# An antibody Fv designed against Lentisphaera RadC

The starting design was an antibody Fv that sat across a mostly helical face of the DNA repair protein RadC from Lentisphaera. The target sequence may represent one domain of that protein.

Target: MIEFETLNVEQGVRYTNDNLDLYKTILVSFYEDYKDAFIKLTQLSNNDLESCHILAHSLKGTTAIIGSEQLPPLFYAIETAAKENSTELATCIEAVKEPFSAMINELKAKGFSE

Starting design: VH: QVQLQQSGAELVKPGASVKLSCKASGYDFFSPRFYWVKQRPGQGLEWIGEIHPLFEETNFNEKFKSKATLTVDKSSSTAYMQLSSLTSEDSAVYYCTRGYILEYWGQGTLVTVSA VL: DIQMTQSPASLSVSVGETVTITCRASENIKDFLAWYQQKQGKSPQLLVYAASSLLDGVPSRFSGSGSGTQYSLKINSLQSEDFGSYYCQHKSSKSLTFGGGTKLEIK

This is the structural model for those sequences.
Amino acid sequence: MIEFETLNVEQGVRYTNDNLDLYKTILVSFYEDYKDAFIKLTQLSNNDLESCHILAHSLKGTTAIIGSEQLPPLFYAIETAAKENSTELATCIEAVKEPFSAMINELKAKGFSE
Amino acid sequence: QVQLQQSGAELVKPGASVKLSCKASGYDFFSPRFYWVKQRPGQGLEWIGEIHPLFEETNFNEKFKSKATLTVDKSSSTAYMQLSSLTSEDSAVYYCTRGYILEYWGQGTLVTVSA
Amino acid sequence: DIQMTQSPASLSVSVGETVTITCRASENIKDFLAWYQQKQGKSPQLLVYAASSLLDGVPSRFSGSGSGTQYSLKINSLQSEDFGSYYCQHKSSKSLTFGGGTKLEIK
């Protein structure tokens, strides 16, 4: 019934105790809490590396739980680069831009922006 | 398991300010925001506002925009609410709450404004 | 902003009775409605989310129903521990709104 291009819904529902209503509630909360996360991640990477690390860690976990297959390894790379103050951090952040935007846009298009 | 520990009761004079704290332990990947709720004796629940601890963005019930200031200490996962220019109308229990379905609630902080 | 109108404001009932509390939203809230119980001197506790989903550990005598703008919480065969106040709640991207509450008192 509910299908996404950017999310494995069966896996996301499994992670949320096989409860579709809970999963849908989580998707709405995710959108509200993280819709602007790419912009914030970029800002933090320049101004507050510890917070950048914490946000990347949060996004790795939350995108995995809602069923993204593509995003968790990208956020893991950002998390690691931020923790180590790596010169690769900006490249890692740029790599997540399009897949994250695609997921956020799909959430909005399917009615999870409220 | 997420737990929210709020600061102790406050007895304050009219016109003063008070700063309440809410410390989160355990991590909730789904919804990081801290929400603040007011309850006067024998009355209902009123949303005051919310703060995103990593973005430090706030959103307020318009009624409380000039009364409440929300801040956060990211390193200790502690949210703060300062209430200014206190009157007897501010005497209440103040709750913090979190979660994607707002399932986690602090124990509440009683503020009594007394001349 | 979305307004939540909850009724009745209070109810005096006996153990074993069945109770229905209603919540009307000023616009379609798409089942994003929660019900809370608050016992005197305690923090609110979530009972129902997404209009009809019971939180784990909540007794099955509680049930939520409704859609669109009209929602209900039903308590079958009321127990002594069920007395207290009940609130509906809706969260949107811009606001968090509680109903006015229903105080459930022993008759």

Numbering runs sequentially along each chain rather than following an antibody scheme, and binder residues are marked VH or VL. CDR-H1 and CDR-H2 gathered around target Asp33 and laid hydrophobic side chains on the neighbouring helical surface, including target Leu55 and Ile65. CDR-H3 covered the stretch from target Leu22 to Ser29, while VL reached target Asn19, Asp21, Leu22, Val28 and Glu32.

All structures and outcomes here were computed, not measured, with each effect judged by comparing predicted interfaces. Each mutant was made from and compared with the parent sequence, meaning the best design up to that point.

(1) VL Asp56 to Ser left the modelled interaction essentially unchanged. The aspartate, in CDR-L2, had only grazed target Asn17, and the serine found no lasting partner. A few VH contacts shifted, but this peripheral side chain appeared to contribute little. The swap was not kept.

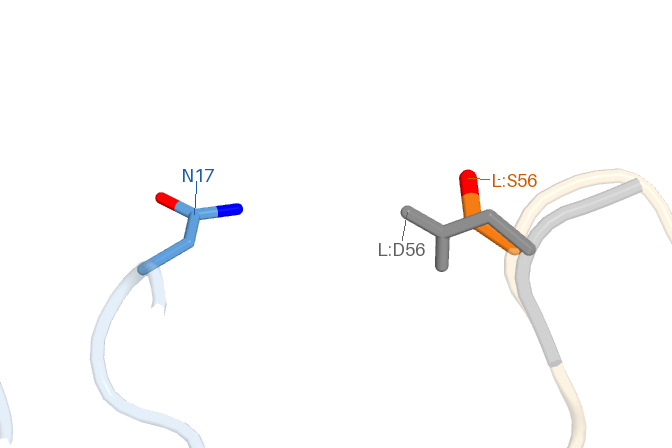
VL Asp56 to Ser beside target Asn17, with the old side chain in gray, the new one in orange and the target in blue. Each close-up shows one of several predicted models, with close polar atoms joined by dashes; a bond that most other predictions lack is treated as absent in the text.

(2) VH Phe55 to Trp, together with VL Lys30 to His, made the modelled interaction much weaker. In the parent sequence, the CDR-H2 phenylalanine lay against target Ala37, Lys40 and Leu55, whereas the CDR-L1 lysine just brushed target Glu114. The mutant could not be placed reliably on the target and was dropped. The larger indole may have fitted poorly, although the two swaps were not tested separately.

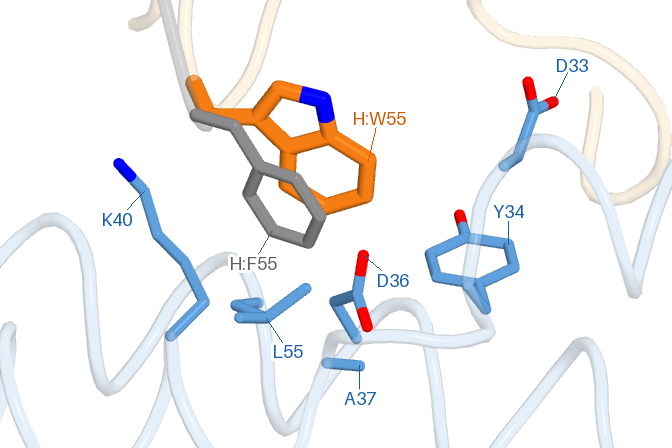
VH Phe55 to Trp, with target residues including Ala37, Lys40 and Leu55.

(3) With VH Glu57 to Tyr and VL Ser53 to His, the modelled interaction got weaker. The CDR-H2 glutamate had formed a salt bridge with target Lys40, and the CDR-L2 serine a hydrogen bond with target Asp21. Tyrosine cannot supply the negative charge, and histidine is much bulkier than serine, so either could have been responsible. The predicted arrangement was too uncertain to show new contacts, and neither swap was retained.

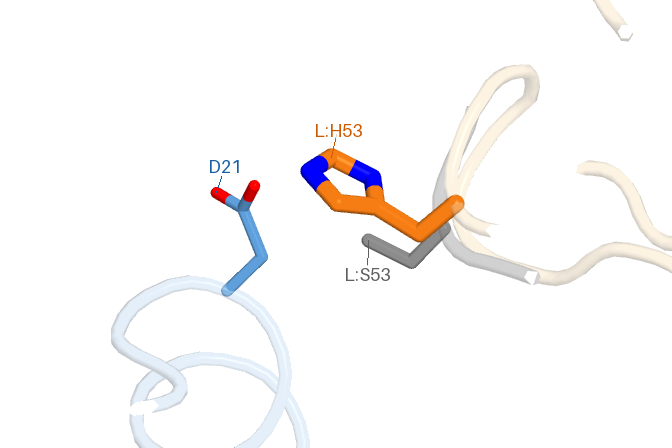
VL Ser53 to His beside target Asp21.

(4) Pairing VH Arg33 to Phe with VL Lys91 to Asn weakened the modelled interaction sharply. The CDR-H1 arginine had made a salt bridge to target Asp33 and a hydrogen bond to the backbone of target Glu32, whose side chain paired with the CDR-L3 lysine. No dependable binding mode emerged for the mutant, which was discarded. Removing both positive charges probably left this acidic patch poorly matched.

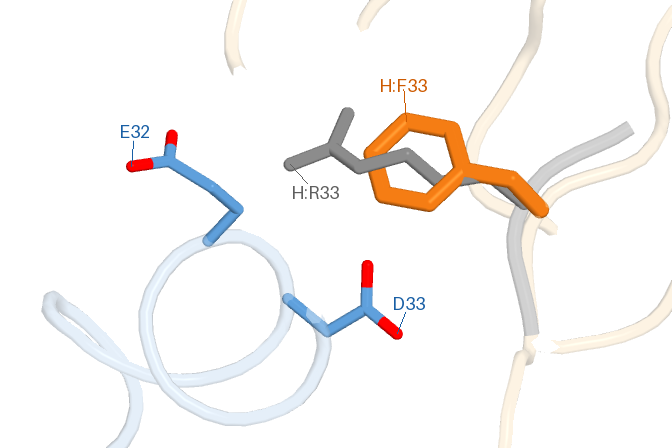
VH Arg33 to Phe, with target Glu32 and Asp33.

(5) VL Phe32 to Leu made no appreciable difference to the modelled interaction. The CDR-L1 ring had rested on target Val28, while the leucine only skimmed target Glu114. That aromatic contact therefore seemed dispensable, but with nothing gained, the parent sequence stood.

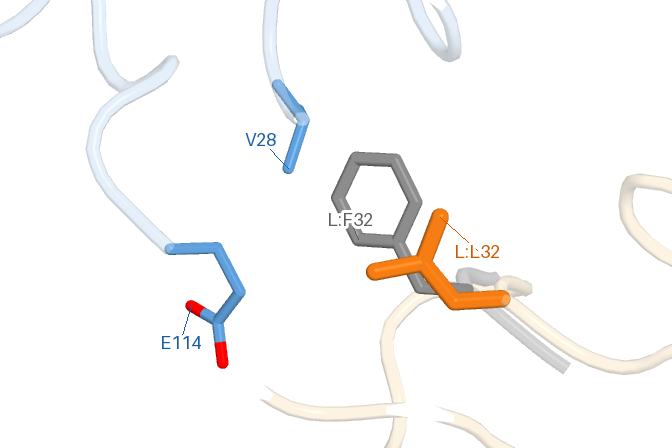
VL Phe32 to Leu, with target Val28 and Glu114.

(6) After VH His52 to Lys, the modelled interaction was much stronger. The CDR-H2 histidine had touched target Asp33 and hydrogen-bonded to its backbone. The lysine bonded to the backbone of target Glu32 instead, despite coming near the like charge of target Lys35. The Fv shifted: VH Asp28 gained hydrogen bonds to target Tyr34 and Ser58, VH Phe30 met that tyrosine, and VH Phe29 left target Ser58, Gly61 and Thr62. The benefit may have come from this repositioning as much as from the lysine itself. The mutant became the parent sequence.

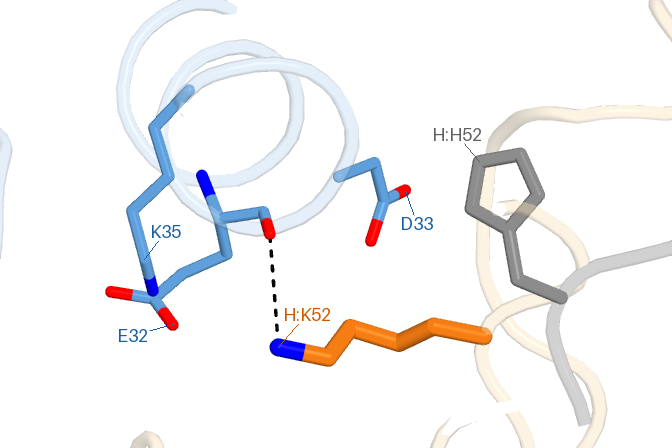
VH His52 to Lys, with target Glu32, Asp33 and Lys35.

(7) VH Pro53 to Ala strengthened the modelled interaction. Neither residue kept a contact with the target, yet the Fv moved again. VH Phe29 settled against target His57, Gly61 and Ile65, while the recent hydrogen bonds from VH Asp28 and the packing of VH Phe30 against target Tyr34 were lost. Removing proline's backbone constraint may have let CDR-H2 sit differently. The alanine was carried forward.

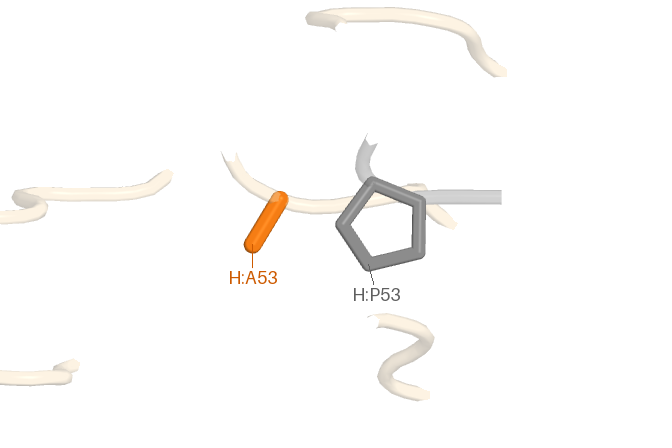
VH Pro53 to Ala, with no target residue near enough to draw.

(8) VL Leu55 to Ala gave a weaker modelled interaction. This CDR-L2 position had no steady hold on the target with either side chain, and the contact that disappeared was elsewhere, between VH Phe29 and target His57. The contacts offered no clear explanation, and the parent sequence was retained.

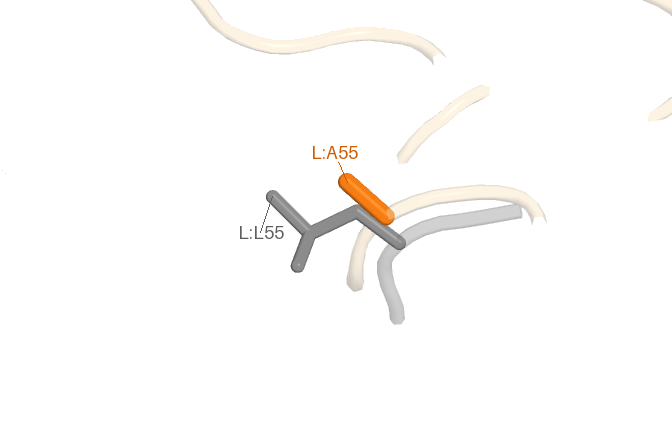
VL Leu55 to Ala, with no target residue close enough to show.

(9) When VH Phe55 was swapped to Leu, the modelled interaction became far weaker. The ring had been nestled among target Tyr34, Ala37, Lys40 and Leu55, and without it the Fv had no reliable placement. Hydrophobicity alone was apparently insufficient. Taken with the tryptophan in mutant 2, this suggested a site suited to the size and flat shape of phenylalanine, which stayed.

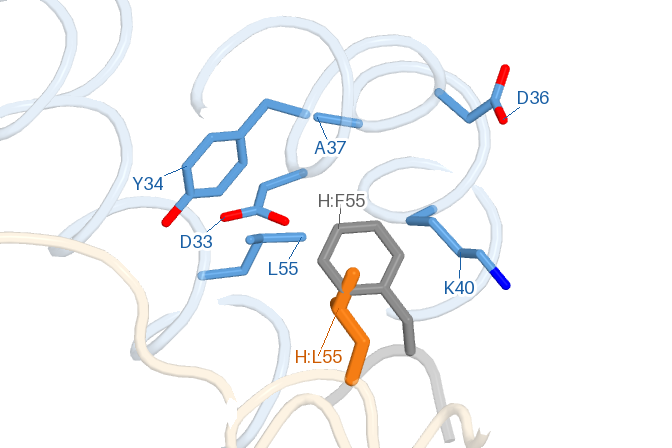
VH Phe55 to Leu, with target residues including Tyr34, Ala37, Lys40 and Leu55.

(10) VH Phe30 to Pro weakened the modelled interaction. The backbone of this CDR-H1 residue had hydrogen-bonded to target Tyr34, which the proline scarcely reached, and VH Phe29 also lost target His57. Proline lacks an amide hydrogen and restricts loop geometry, either of which could have cost the bond. The swap was set aside.

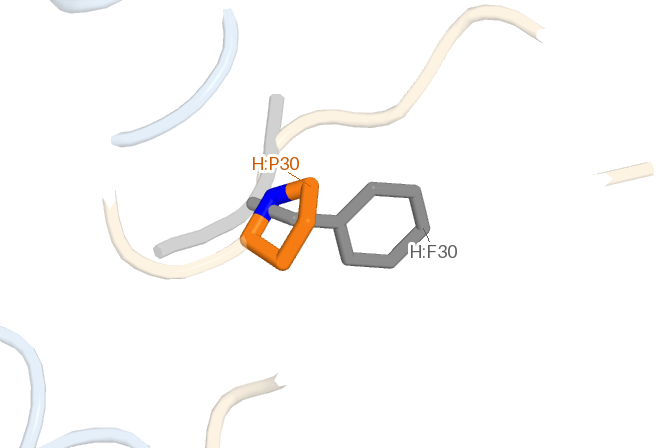
VH Phe30 to Pro, with no target residue near enough to draw.

(11) Returning VH Lys52 to His while swapping VL Leu55 to Ala made the modelled interaction stronger. By this stage the lysine was hydrogen-bonding to the backbone of target Asp33, and histidine preserved that bond. The VL position still had no steady contact. VH Phe30 gained target Gly61 and Thr62, and VH Leu54 gained target Tyr34, while VH Phe29 lost target His57 and Gly61 and VH Ser31 lost its bond to target Asp33. Both incoming residues had fared worse in earlier comparisons, so their value seemed to depend on context, perhaps including the new VH Ala53. Both entered the parent sequence.

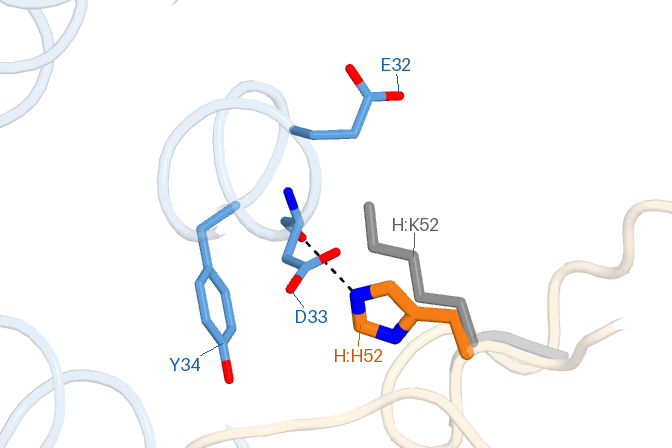
VH Lys52 to His, with target Glu32, Asp33 and Tyr34.

(12) The combination of VH Leu54 to Val and VH Glu57 to Gln produced a weaker modelled interaction. The shorter valine kept target Leu55 but no longer reached target Tyr34, and neutral glutamine gave up the salt bridge to target Lys40. VH Phe30 also lost target Tyr34, Gly61 and Thr62. Reduced reach, lost charge or both could explain the decline, and neither swap was kept.

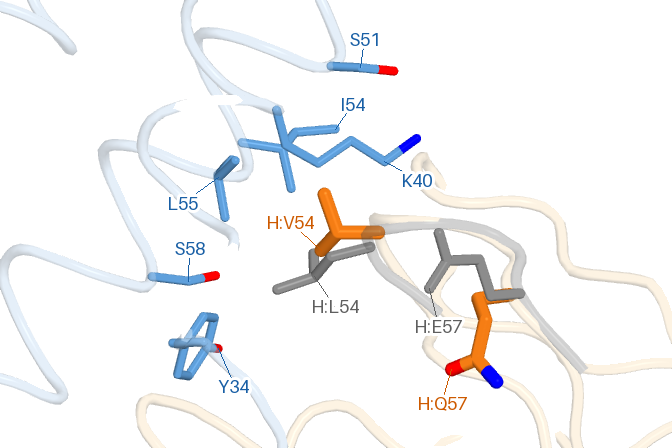
VH Leu54 to Val and VH Glu57 to Gln, with target residues including Tyr34, Lys40 and Leu55.

(13) With VH Phe29 to Asn and VH Ser31 to Lys, the modelled interaction grew stronger. Neither CDR-H1 position had a persistent target contact in the parent sequence, and the asparagine made none. The lysine lay against target Asp33, formed a salt bridge with it and hydrogen-bonded to target Ser29. VL Lys91 regained its salt bridge to target Glu32, although VH Glu50 also approached that negative charge and VH Ile101 lost target Thr25. The contacts pointed toward the new lysine without excluding a role for the asparagine. Both swaps were carried forward.

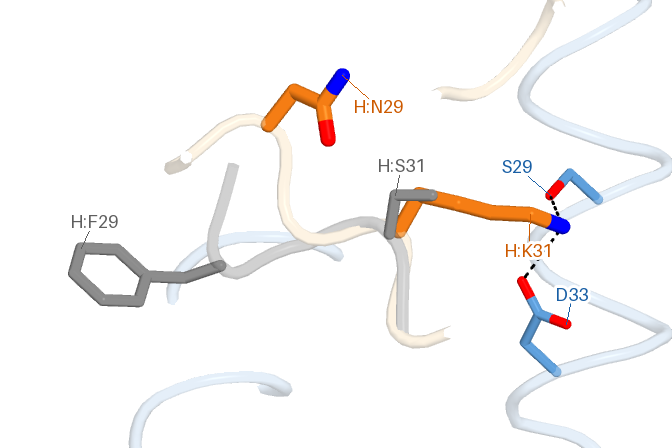
VH Ser31 to Lys and VH Phe29 to Asn, with target Ser29 and Asp33.

(14) VH Lys31 to Leu left the modelled interaction much weaker. Leucine replaced none of the lysine's contacts with target Ser29 and Asp33, and the salt bridge from VL Lys91 to target Glu32 disappeared too. This single swap supported the idea that a long, positively charged side chain suited the acidic patch. The lysine remained.

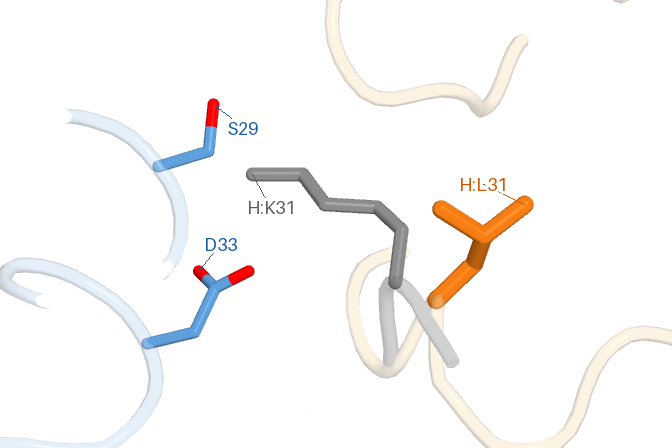
VH Lys31 to Leu, with target Ser29 and Asp33.

(15) Swapping VH Pro32 to Asp greatly weakened the modelled interaction. The CDR-H1 proline had rested against target Asp33 and Tyr34, whereas the aspartate made only glancing contact with target Asp33. Neighbouring VH Lys31 lost its hold on target Ser29 and Asp33, and extra packing elsewhere against target Ile54 and Tyr34 did not compensate. Charge repulsion and a less rigid loop were both plausible causes. The mutant was dropped.

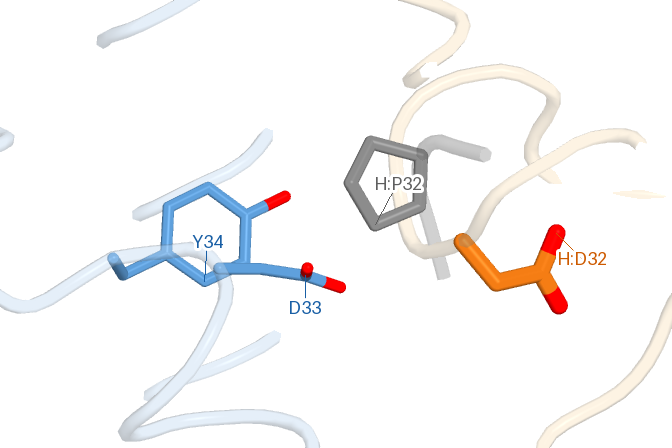
VH Pro32 to Asp, with target Asp33 and Tyr34.

(16) After VL Ser92 to Arg, the modelled interaction was about the same. The CDR-L3 serine had lightly touched target Glu32 and Glu114, but the arginine engaged neither consistently, although VH Arg33 picked up a contact with target Glu32. An added positive charge apparently offered little without a partner, and the swap was not adopted.

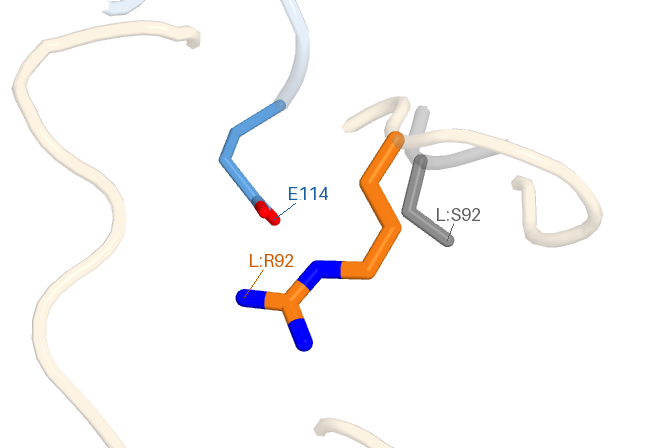
VL Ser92 to Arg, with target Glu114.

The best design overall was mutant 13, whose modelled interaction was much stronger than that of the starting design and whose interface was predicted with confidence. It carried VH Phe29 to Asn, VH Ser31 to Lys, VH Pro53 to Ala and VL Leu55 to Ala, with VH His52 restored.

Final design: VH: QVQLQQSGAELVKPGASVKLSCKASGYDNFKPRFYWVKQRPGQGLEWIGEIHALFEETNFNEKFKSKATLTVDKSSSTAYMQLSSLTSEDSAVYYCTRGYILEYWGQGTLVTVSA VL: DIQMTQSPASLSVSVGETVTITCRASENIKDFLAWYQQKQGKSPQLLVYAASSLADGVPSRFSGSGSGTQYSLKINSLQSEDFGSYYCQHKSSKSLTFGGGTKLEIK

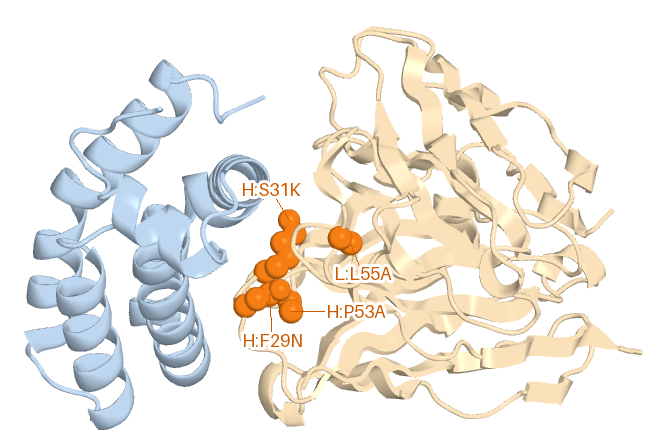
The whole final complex, with the target in pale blue, the binder in pale orange and side chains that differ from the start as orange spheres.

Against this target, the predictions favored positive side chains placed to pair directly with the acidic patch: VH Lys31 and Arg33 at target Asp33, and VL Lys91 at target Glu32. Around them, they favored VH Pro32 against target Asp33 and Tyr34, a backbone at VH Phe30 able to bond to that tyrosine, and a hydrogen-bond donor at VH position 52, where the better choice depended on the surrounding sequence. Alanine was preferred to proline at VH position 53 despite making no steady contact.

The adjoining hydrophobic surface was best served by VH Phe55 on target Ala37, Lys40 and Leu55, flanked by VH Leu54 and by the negative charge of VH Glu57 facing target Lys40. Support for those two flanking residues, as for VH Arg33 and VL Lys91, came only from paired swaps. VH Tyr100, VH Ile101 and VL Tyr49 covered the patch around target Leu22 and Ile26 but were never varied. The predictions argued against removing the paired charges, replacing VH Phe55 with leucine or probably tryptophan, and putting proline at VH position 30 or aspartate at VH position 32.